# Shaping a nanobody against a DUF2282 protein

The nanobody covers a patch of strands and loops on its target, a DUF2282 domain-containing protein from Gammaproteobacteria. The strands present a methionine and a proline side by side, with lysines, a glutamate and other polar residues nearby. An adjoining loop is made of glycine, alanine, serine and glutamate.

Target sequence: MNLIKTAAAATLLIVSAGSFAAKPTSIVFKGNSETADGTPFAEYTVKCSNGKQMPLTAWDKRRKWCVGEASAENCEKKQIKAAKEACDAA

Starting nanobody: ELQLVESGGGLVQAGGSLTVSCAASGFGFSVFAYHWSRQAPGKERELVATISSSGSTDYADTVKGRFTISRDNAKNTLYLQMNSLKPEDTAMYYCARRKPDGSGGYYWGQGTQVTVSG

A model of the two together, with the target as the first chain:
């Protein structure tokens, strides 16, 4: 429950869900794999603060981190940034 | 916990077509890869098709060109379109997702029976 708060300017009362995005609490290596055409990748699991486990895919010798299982989309250069995005989706 | 429920199986004539579906419960459907496998009586379960979270697909040689795996992330549903069916495609069809714990294990559905006659 939000306190009627910043509303100095707001006559509109908006009841927000009050939910914050989950945050990564650990990132665990799960194994190496390869695509059907032989491109190598590594799989990781992000444990999020809401208890959910989200997959990350690492490509290019761990220089590219994508959200999702065997995913080439939603990619970041930094592992922790991809992990934060994975938990936002949690 | 994840639940996977297959449907759409049935009896179909050789050369015919059939679509089977898998409803996935739980969160995060769009970020996981999903698989269809099949098991004929007296045979080992075999991988049929895989689709990644980003939509990349892979198929067993025995079904390439005839089967299409797809997903609808808005409906948390996995599909397998089967065309040009042969009697040897007769099997129980299972959808599956890998467990996140690194065990190499899978969550499986109960399966849906596809029987191809003629």

Every structure and binding outcome here is computed rather than measured. Residues are numbered sequentially along each chain, without an antibody numbering scheme.

At the start, the binder's CDR1 lays Phe27, Val31 and Phe32 across target Lys52, Met54 and Pro55. CDR2 meets the target loop from Gly68 to Glu73 with three consecutive serines, and CDR3 reaches target Lys30, Glu43, Thr45 and Gln53. Each step applies one or two swaps to the reference, meaning the best design so far, and is judged against it.

## 1. S54D and D101E

Predicted effect on affinity, S54D with D101E: detrimental. In the reference, binder Ser54 hydrogen-bonds to the backbone of target Ala72 and rests against Glu73, while the backbone of binder Asp101 bonds to target Lys30. The variant cannot be placed reliably, so its contacts are unknown. An aspartate beside target Glu73 may be repelled, but the two swaps cannot be separated. Neither is kept.

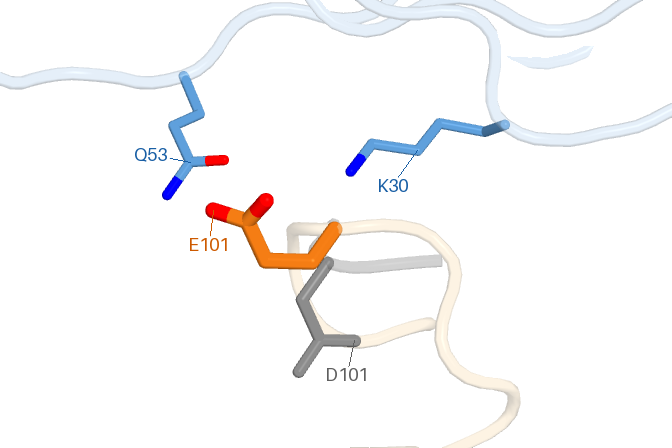
D101E near target Lys30 and Gln53, with the variant laid onto the reference pose; close-ups show the old side chain in gray, the new one in orange and target residues in blue. Here and below, any dashes link polar atoms that lie close in one sampled model; the description keeps to bonds found in a majority of the models.

## 2. F27Y and P100L

With F27Y and P100L applied, predicted binding to the target is greatly enhanced. Binder Tyr27 keeps the phenylalanine's contacts with target Lys52 and Met54, and also packs against Gln53 and hydrogen-bonds to its backbone. In CDR3, Pro100 had touched target Gln53 and made a backbone hydrogen bond to Thr45. Leu100 gives up that bond but lies across target Thr45, Gln53, Met54 and Pro55.

Leucine plausibly buries more of the nonpolar strand surface, while tyrosine adds a polar group without sacrificing the ring. Either or both could account for the gain. This design becomes the reference.

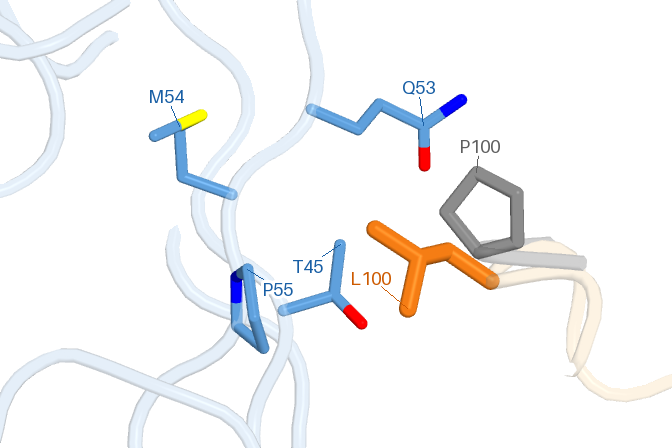
P100L among target Thr45, Gln53, Met54 and Pro55, with the old binder laid onto the new pose.

## 3. S52R

S52R seems to diminish modelled affinity sharply. Ser52 in CDR2 sits against target Ala70, which the arginine only grazes. The neighbours suffer too: binder Ser53 loses its contact with target Gly68 and its backbone pairing with Glu69, and binder Ser54 loses its bond to target Ala72. A long, charged side chain probably cannot fit where the two loops approach so closely. The reference keeps Ser52.

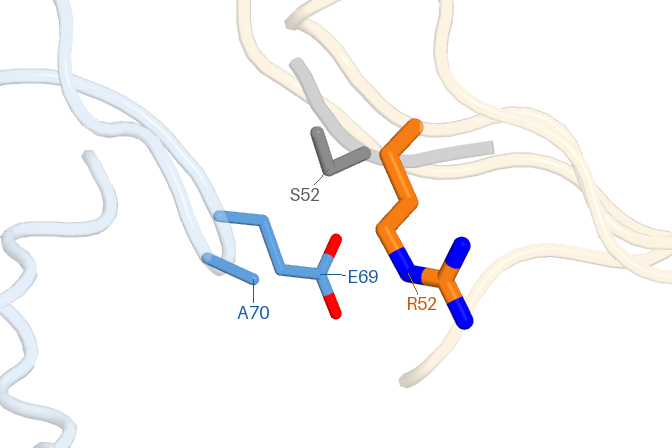
S52R beside target Glu69 and Ala70.

## 4. V31L and S54R

Introducing V31L and S54R into the binder greatly lowers its predicted affinity. Binder Val31 covers target Met54 and Pro55 and pairs backbone to backbone with Glu69. The leucine makes only glancing contacts with target Met54, Val67, Gly68, Glu69 and Asn74. Binder Ser54 nestles against target Ser71 and Glu73 and bonds to Ala72, whereas the arginine merely brushes Ser71 and Ala72.

The nanobody shifts, gaining contacts that include a hydrogen bond from its Arg98 to target Ser33, but losing much of CDR2's hold on the loop. Extra bulk at either position may be the cause. Both swaps are dropped.

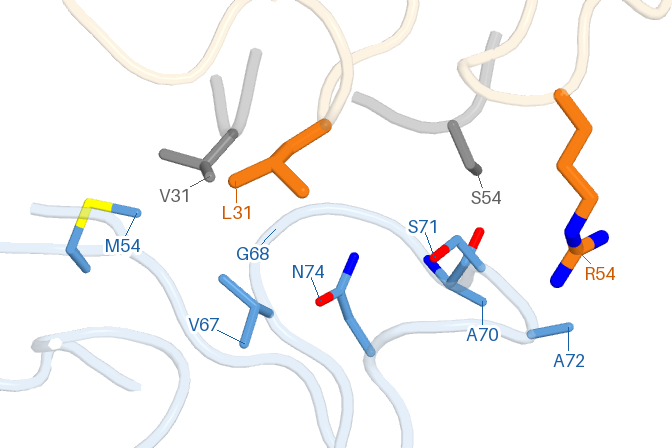
V31L and S54R with target Met54, Val67, Gly68, Ala70, Ser71, Ala72 and Asn74.

## 5. Y27W and S54K

Expected effect on affinity, Y27W with S54K: strongly detrimental. Binder Trp27 still lies on target Lys52 and Met54 but lacks the tyrosine's packing and hydrogen bond with Gln53. Binder Lys54 trades the serine's loop contacts for a faint touch on target Ser71. The pose moves, bringing binder Leu100 onto target Gly68 and taking binder Val31 off target Met54 and Pro55. Either larger side chain could be displacing the nanobody, and the reference stands.

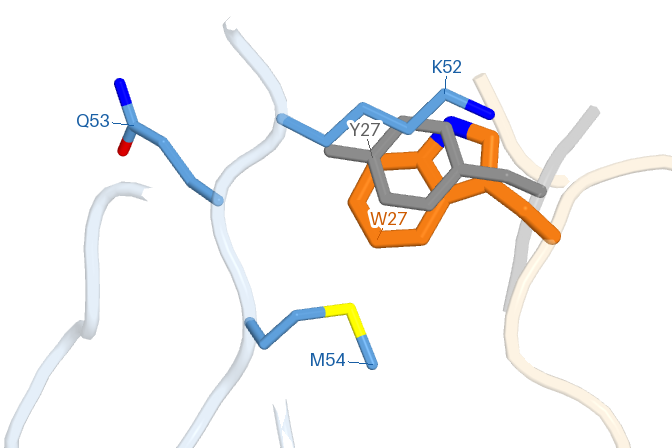
Y27W next to target Lys52, Gln53 and Met54.

## 6. F32M

With F32M applied, binding is predicted to be much reduced. Phe32 in CDR1 rests on target Pro55, and the methionine variant yields no trustworthy pose. Aromatic faces stack well on proline rings. Methionine is nonpolar but flexible, so the loss suggests that the flat ring matters beyond its hydrophobicity. Phe32 stays.

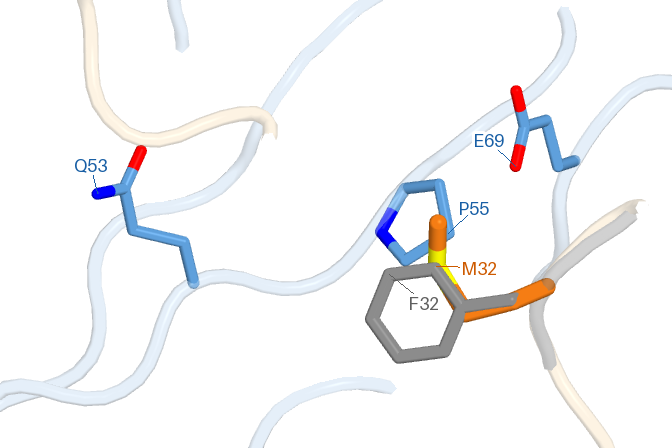
F32M near target Gln53, Pro55 and Glu69, with the variant laid onto the reference pose.

## 7. S54T and D101I

S54T and D101I together seem to diminish computed affinity severely. In the reference, binder Ser54 fits against target Ser71, Ala72 and Glu73, while binder Asp101 only just reaches target Lys30. The variant's placement is uncertain. Threonine keeps a hydroxyl, but its methyl group may crowd the loop, and isoleucine puts a greasy group in place of a charge near a lysine. Either could be responsible, and neither is carried forward.

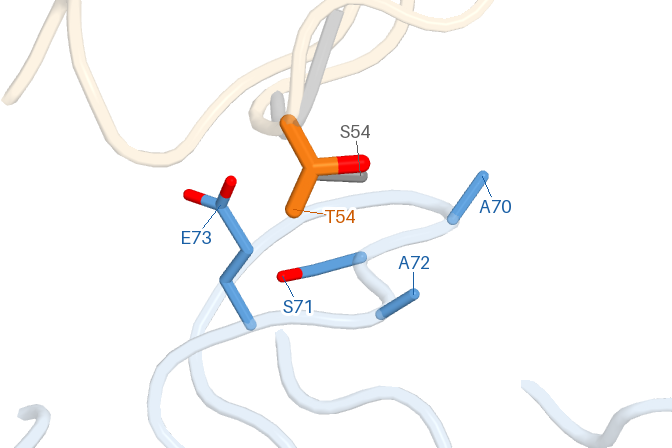
S54T overlaid on the reference pose beside target Ala70, Ser71, Ala72 and Glu73.

## 8. F32K

Introducing F32K lowers the binder's predicted affinity by a wide margin. The ring that covers target Pro55 gives way to a flexible, charged chain, and no dependable pose emerges. Since neutral methionine also fares badly here, the missing ring is a simpler explanation than the added charge. The swap is discarded.

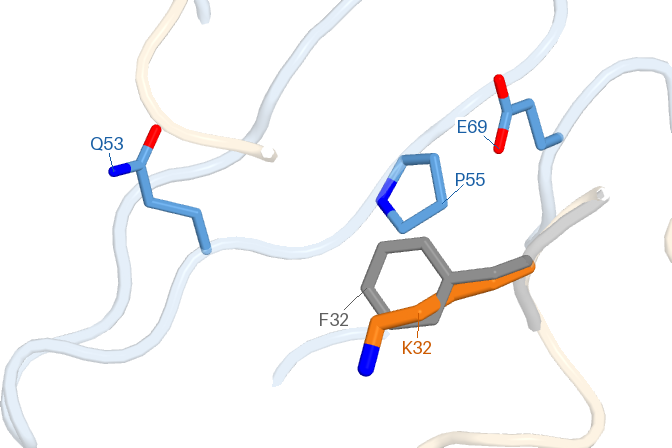
F32K overlaid on the reference pose, with target Gln53, Pro55 and Glu69.

## 9. F32I and R98L

Modelled effect on affinity, F32I with R98L: strongly detrimental. The pair removes both the binder's ring on target Pro55 and the salt bridge from binder Arg98 to target Glu43, which leucine cannot form. No new contacts can be assigned with confidence. Other replacements of Phe32 are very costly alone, so this step does not reveal what the salt bridge is worth. Both original residues stay.

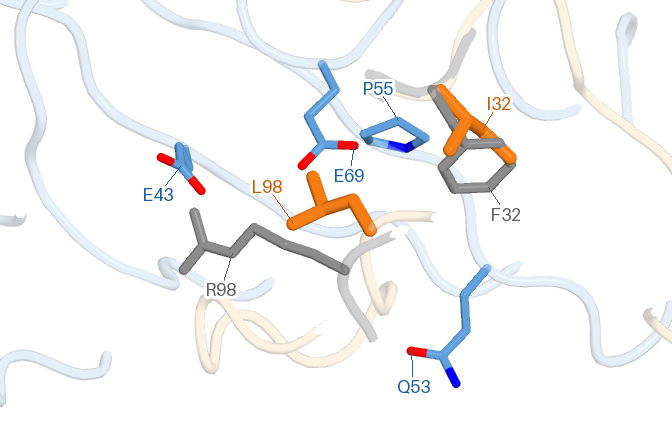
R98L and F32I laid onto the reference pose, with target Glu43, Gln53, Pro55 and Glu69.

## 10. D58M and G102Y

With D58M and G102Y applied, binding is expected to be roughly maintained. Binder residue 58 skims target Ala36 as either aspartate or methionine. In CDR3, Gly102 hardly meets target Lys30, whereas Tyr102 packs against target Val28. Binder Leu100 also gains a backbone hydrogen bond to target Thr45. The contacts do not explain why these additions bring no net benefit. The reference is unchanged.

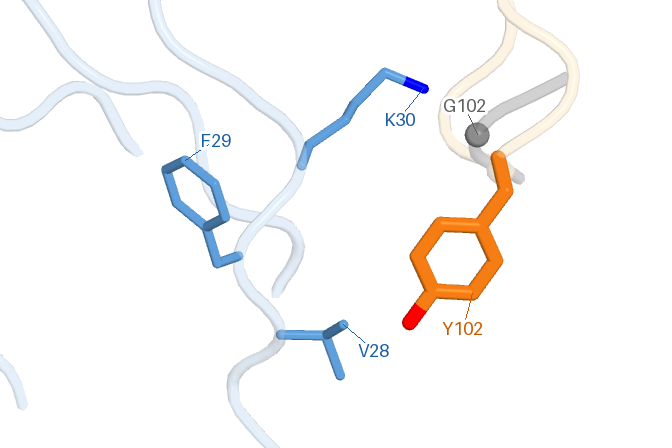
G102Y beside target Val28, Phe29 and Lys30.

## 11. Y27L and S53E

Y27L with S53E seems to diminish predicted affinity greatly. Leucine lacks the ring and hydroxyl that binder Tyr27 presents to target Lys52, Gln53 and Met54. Binder Ser53 lies on target Gly68 and makes two hydrogen bonds to the backbone of Glu69, so a glutamate there would bring bulk and negative charge to an acidic loop. Both explanations are tentative, because the variant has no well-defined pose. The pair is rejected.

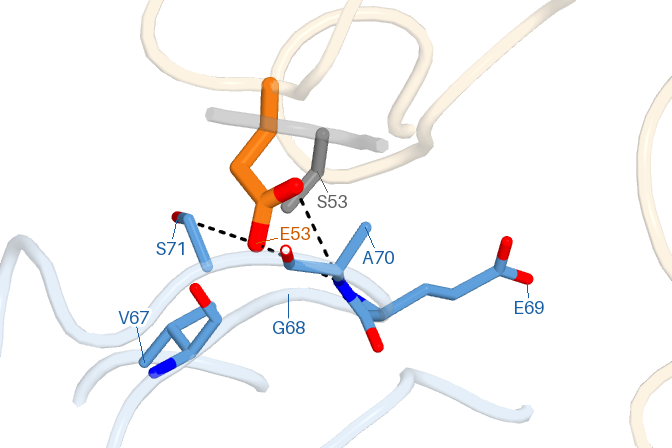
S53E with the target stretch from Val67 to Ser71.

## 12. Y27D and V31I

Introducing Y27D and V31I steeply lowers the binder's expected affinity. Aspartate is probably a poor substitute for binder Tyr27 over target Met54, even with target Lys52 nearby. Isoleucine adds a carbon where binder Val31 already fits against target Met54 and Pro55. The modelled complex is too uncertain to show new contacts, and the loss cannot be assigned to one swap. Neither is retained.

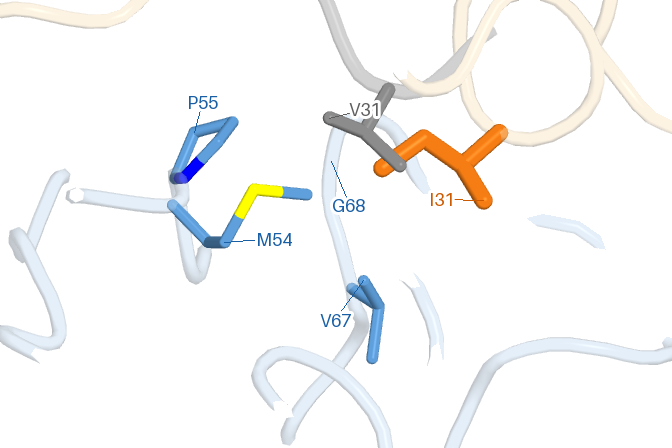
V31I near target Met54, Pro55, Val67 and Gly68.

## 13. S52K and L100T

Computed effect on affinity, S52K with L100T: strongly detrimental. Lysine replaces the binder's small serine against target Ala70 and may crowd the loop, as arginine appears to. Threonine is shorter and more polar than binder Leu100, so it would probably cover less of target Thr45, Gln53, Met54 and Pro55. There is no reliable pose to check either idea against, and the reference holds.

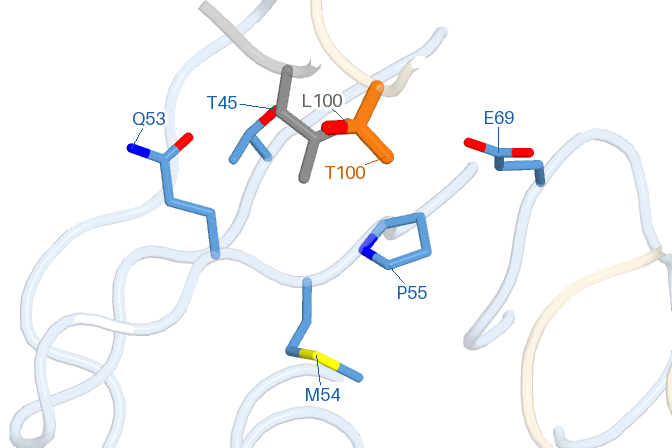
L100T among target Thr45, Gln53, Met54, Pro55 and Glu69.

## 14. S53Q

With S53Q applied, predicted binding is reduced. Binder Gln53 hydrogen-bonds to the backbone of target Val67 and Glu69 and touches Gly68 and Ser71, but the serine's backbone-to-backbone bond with Glu69 is gone. Binder Ala33, Ser52 and Ser54 also lose contacts with target Glu69, Ala70 and Ala72, respectively, although binder Leu100 gains a bond to target Thr45. The longer side chain appears to make its own contacts at the expense of its neighbours' fit. Ser53 stays.

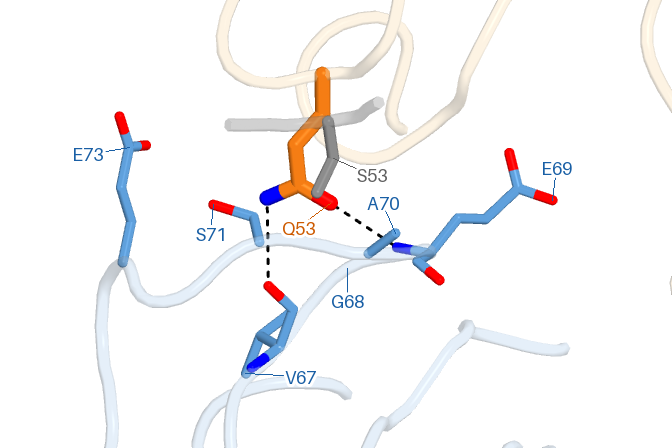
S53Q with target Val67 through Ser71 and Glu73.

## 15. V31R

V31R seems to diminish modelled affinity drastically. Binder Val31 links the two parts of the site, with its side chain on target Met54 and Pro55 and its backbone bonded to Glu69. The arginine variant finds no convincing placement. A long, charged side chain is probably ill suited to this compact, nonpolar spot, and the reference keeps valine.

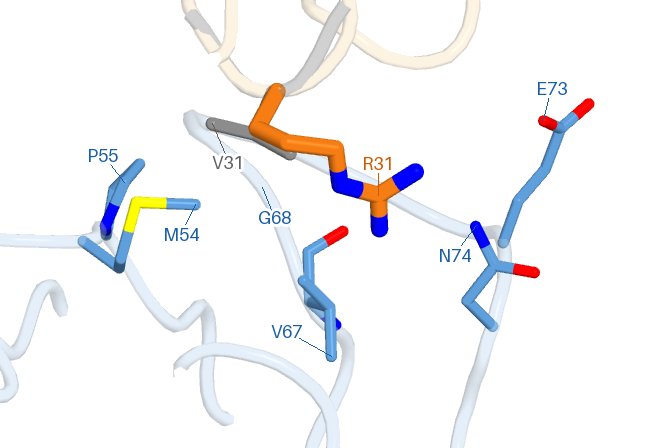
V31R laid onto the reference pose near target Met54, Pro55, Val67, Gly68, Glu73 and Asn74.

## 16. A33R and S54D

Introducing A33R and S54D greatly lowers the binder's predicted affinity. Ala33 in CDR1 touches target Glu69 and hydrogen-bonds to it through the binder's backbone. Arginine could in principle pair with that glutamate, but may have no room. Binder Asp54 again puts an acid near target Glu73. With the pose unresolved and two swaps made together, the cause remains open. Both are dropped.

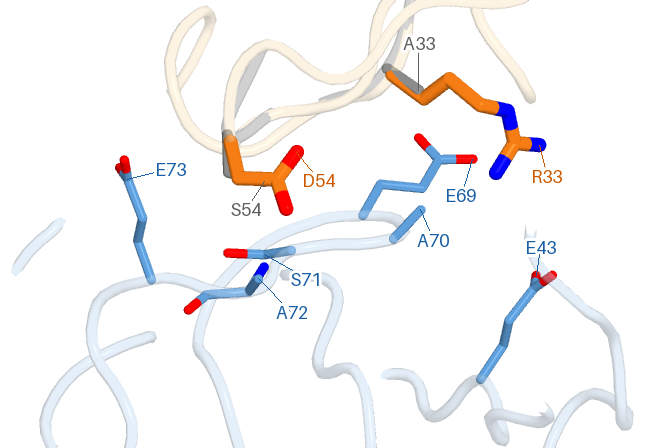
A33R and S54D laid onto the reference pose, with target Glu43 and Glu69 through Glu73.

## 17. S52T

Predicted effect on affinity, S52T: beneficial. Binder Thr52 packs against target Ala70 as the serine does, and binder Asp58 now settles against target Ala36. Threonine keeps the hydroxyl and adds only a methyl group, which may fill a little space without the disruption seen with arginine. The small change in contacts only partly explains the gain. The swap joins the reference.

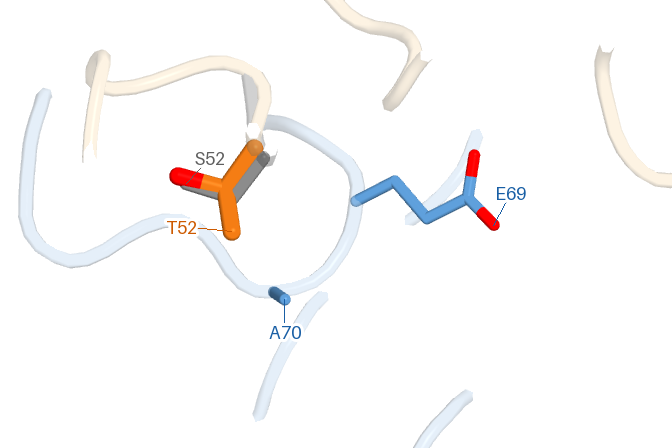
S52T beside target Glu69 and Ala70.

## The resulting design

The best design overall comes from step 17 and carries F27Y, S52T and P100L. It is predicted to bind far better than the starting nanobody, and its interface is modelled with moderate confidence.

Final sequence: ELQLVESGGGLVQAGGSLTVSCAASGYGFSVFAYHWSRQAPGKERELVATITSSGSTDYADTVKGRFTISRDNAKNTLYLQMNSLKPEDTAMYYCARRKLDGSGGYYWGQGTQVTVSG

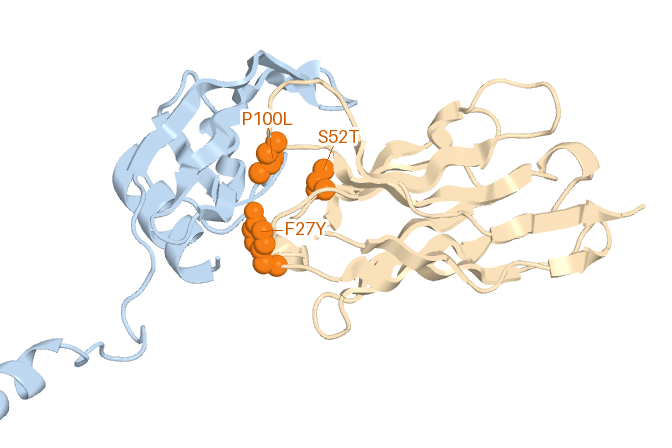
The whole final complex, with the target in pale blue, the binder in pale orange and the side chains changed by F27Y, S52T and P100L as orange spheres.

## What this target wants from a binder

On the strands, the predictions favor nonpolar cover for target Met54 and Pro55. The binder supplies it with a compact valine at 31, an aromatic ring at 32, a leucine at 100 and a tyrosine at 27 that also bonds to the backbone of target Gln53. The last two are supported as a pair. Binder Arg98 adds a salt bridge to target Glu43, though its value is untested alone.

Along the target loop from Gly68 to Glu73, the predictions favor small residues that let the backbones meet: alanine at binder position 33, threonine at 52, and serines at 53 and 54. The backbone bonds from binder Val31 and Ser53 to target Glu69 appear central. Every replacement of binder Ser54 belongs to a poorer design, although always alongside another swap. Binder positions 58 and 102 look more tolerant.

The predictions argue against removing the ring at binder position 32, against long or charged side chains at 31 and 52 to 54, and against new contacts that cost the close backbone fit along the loop.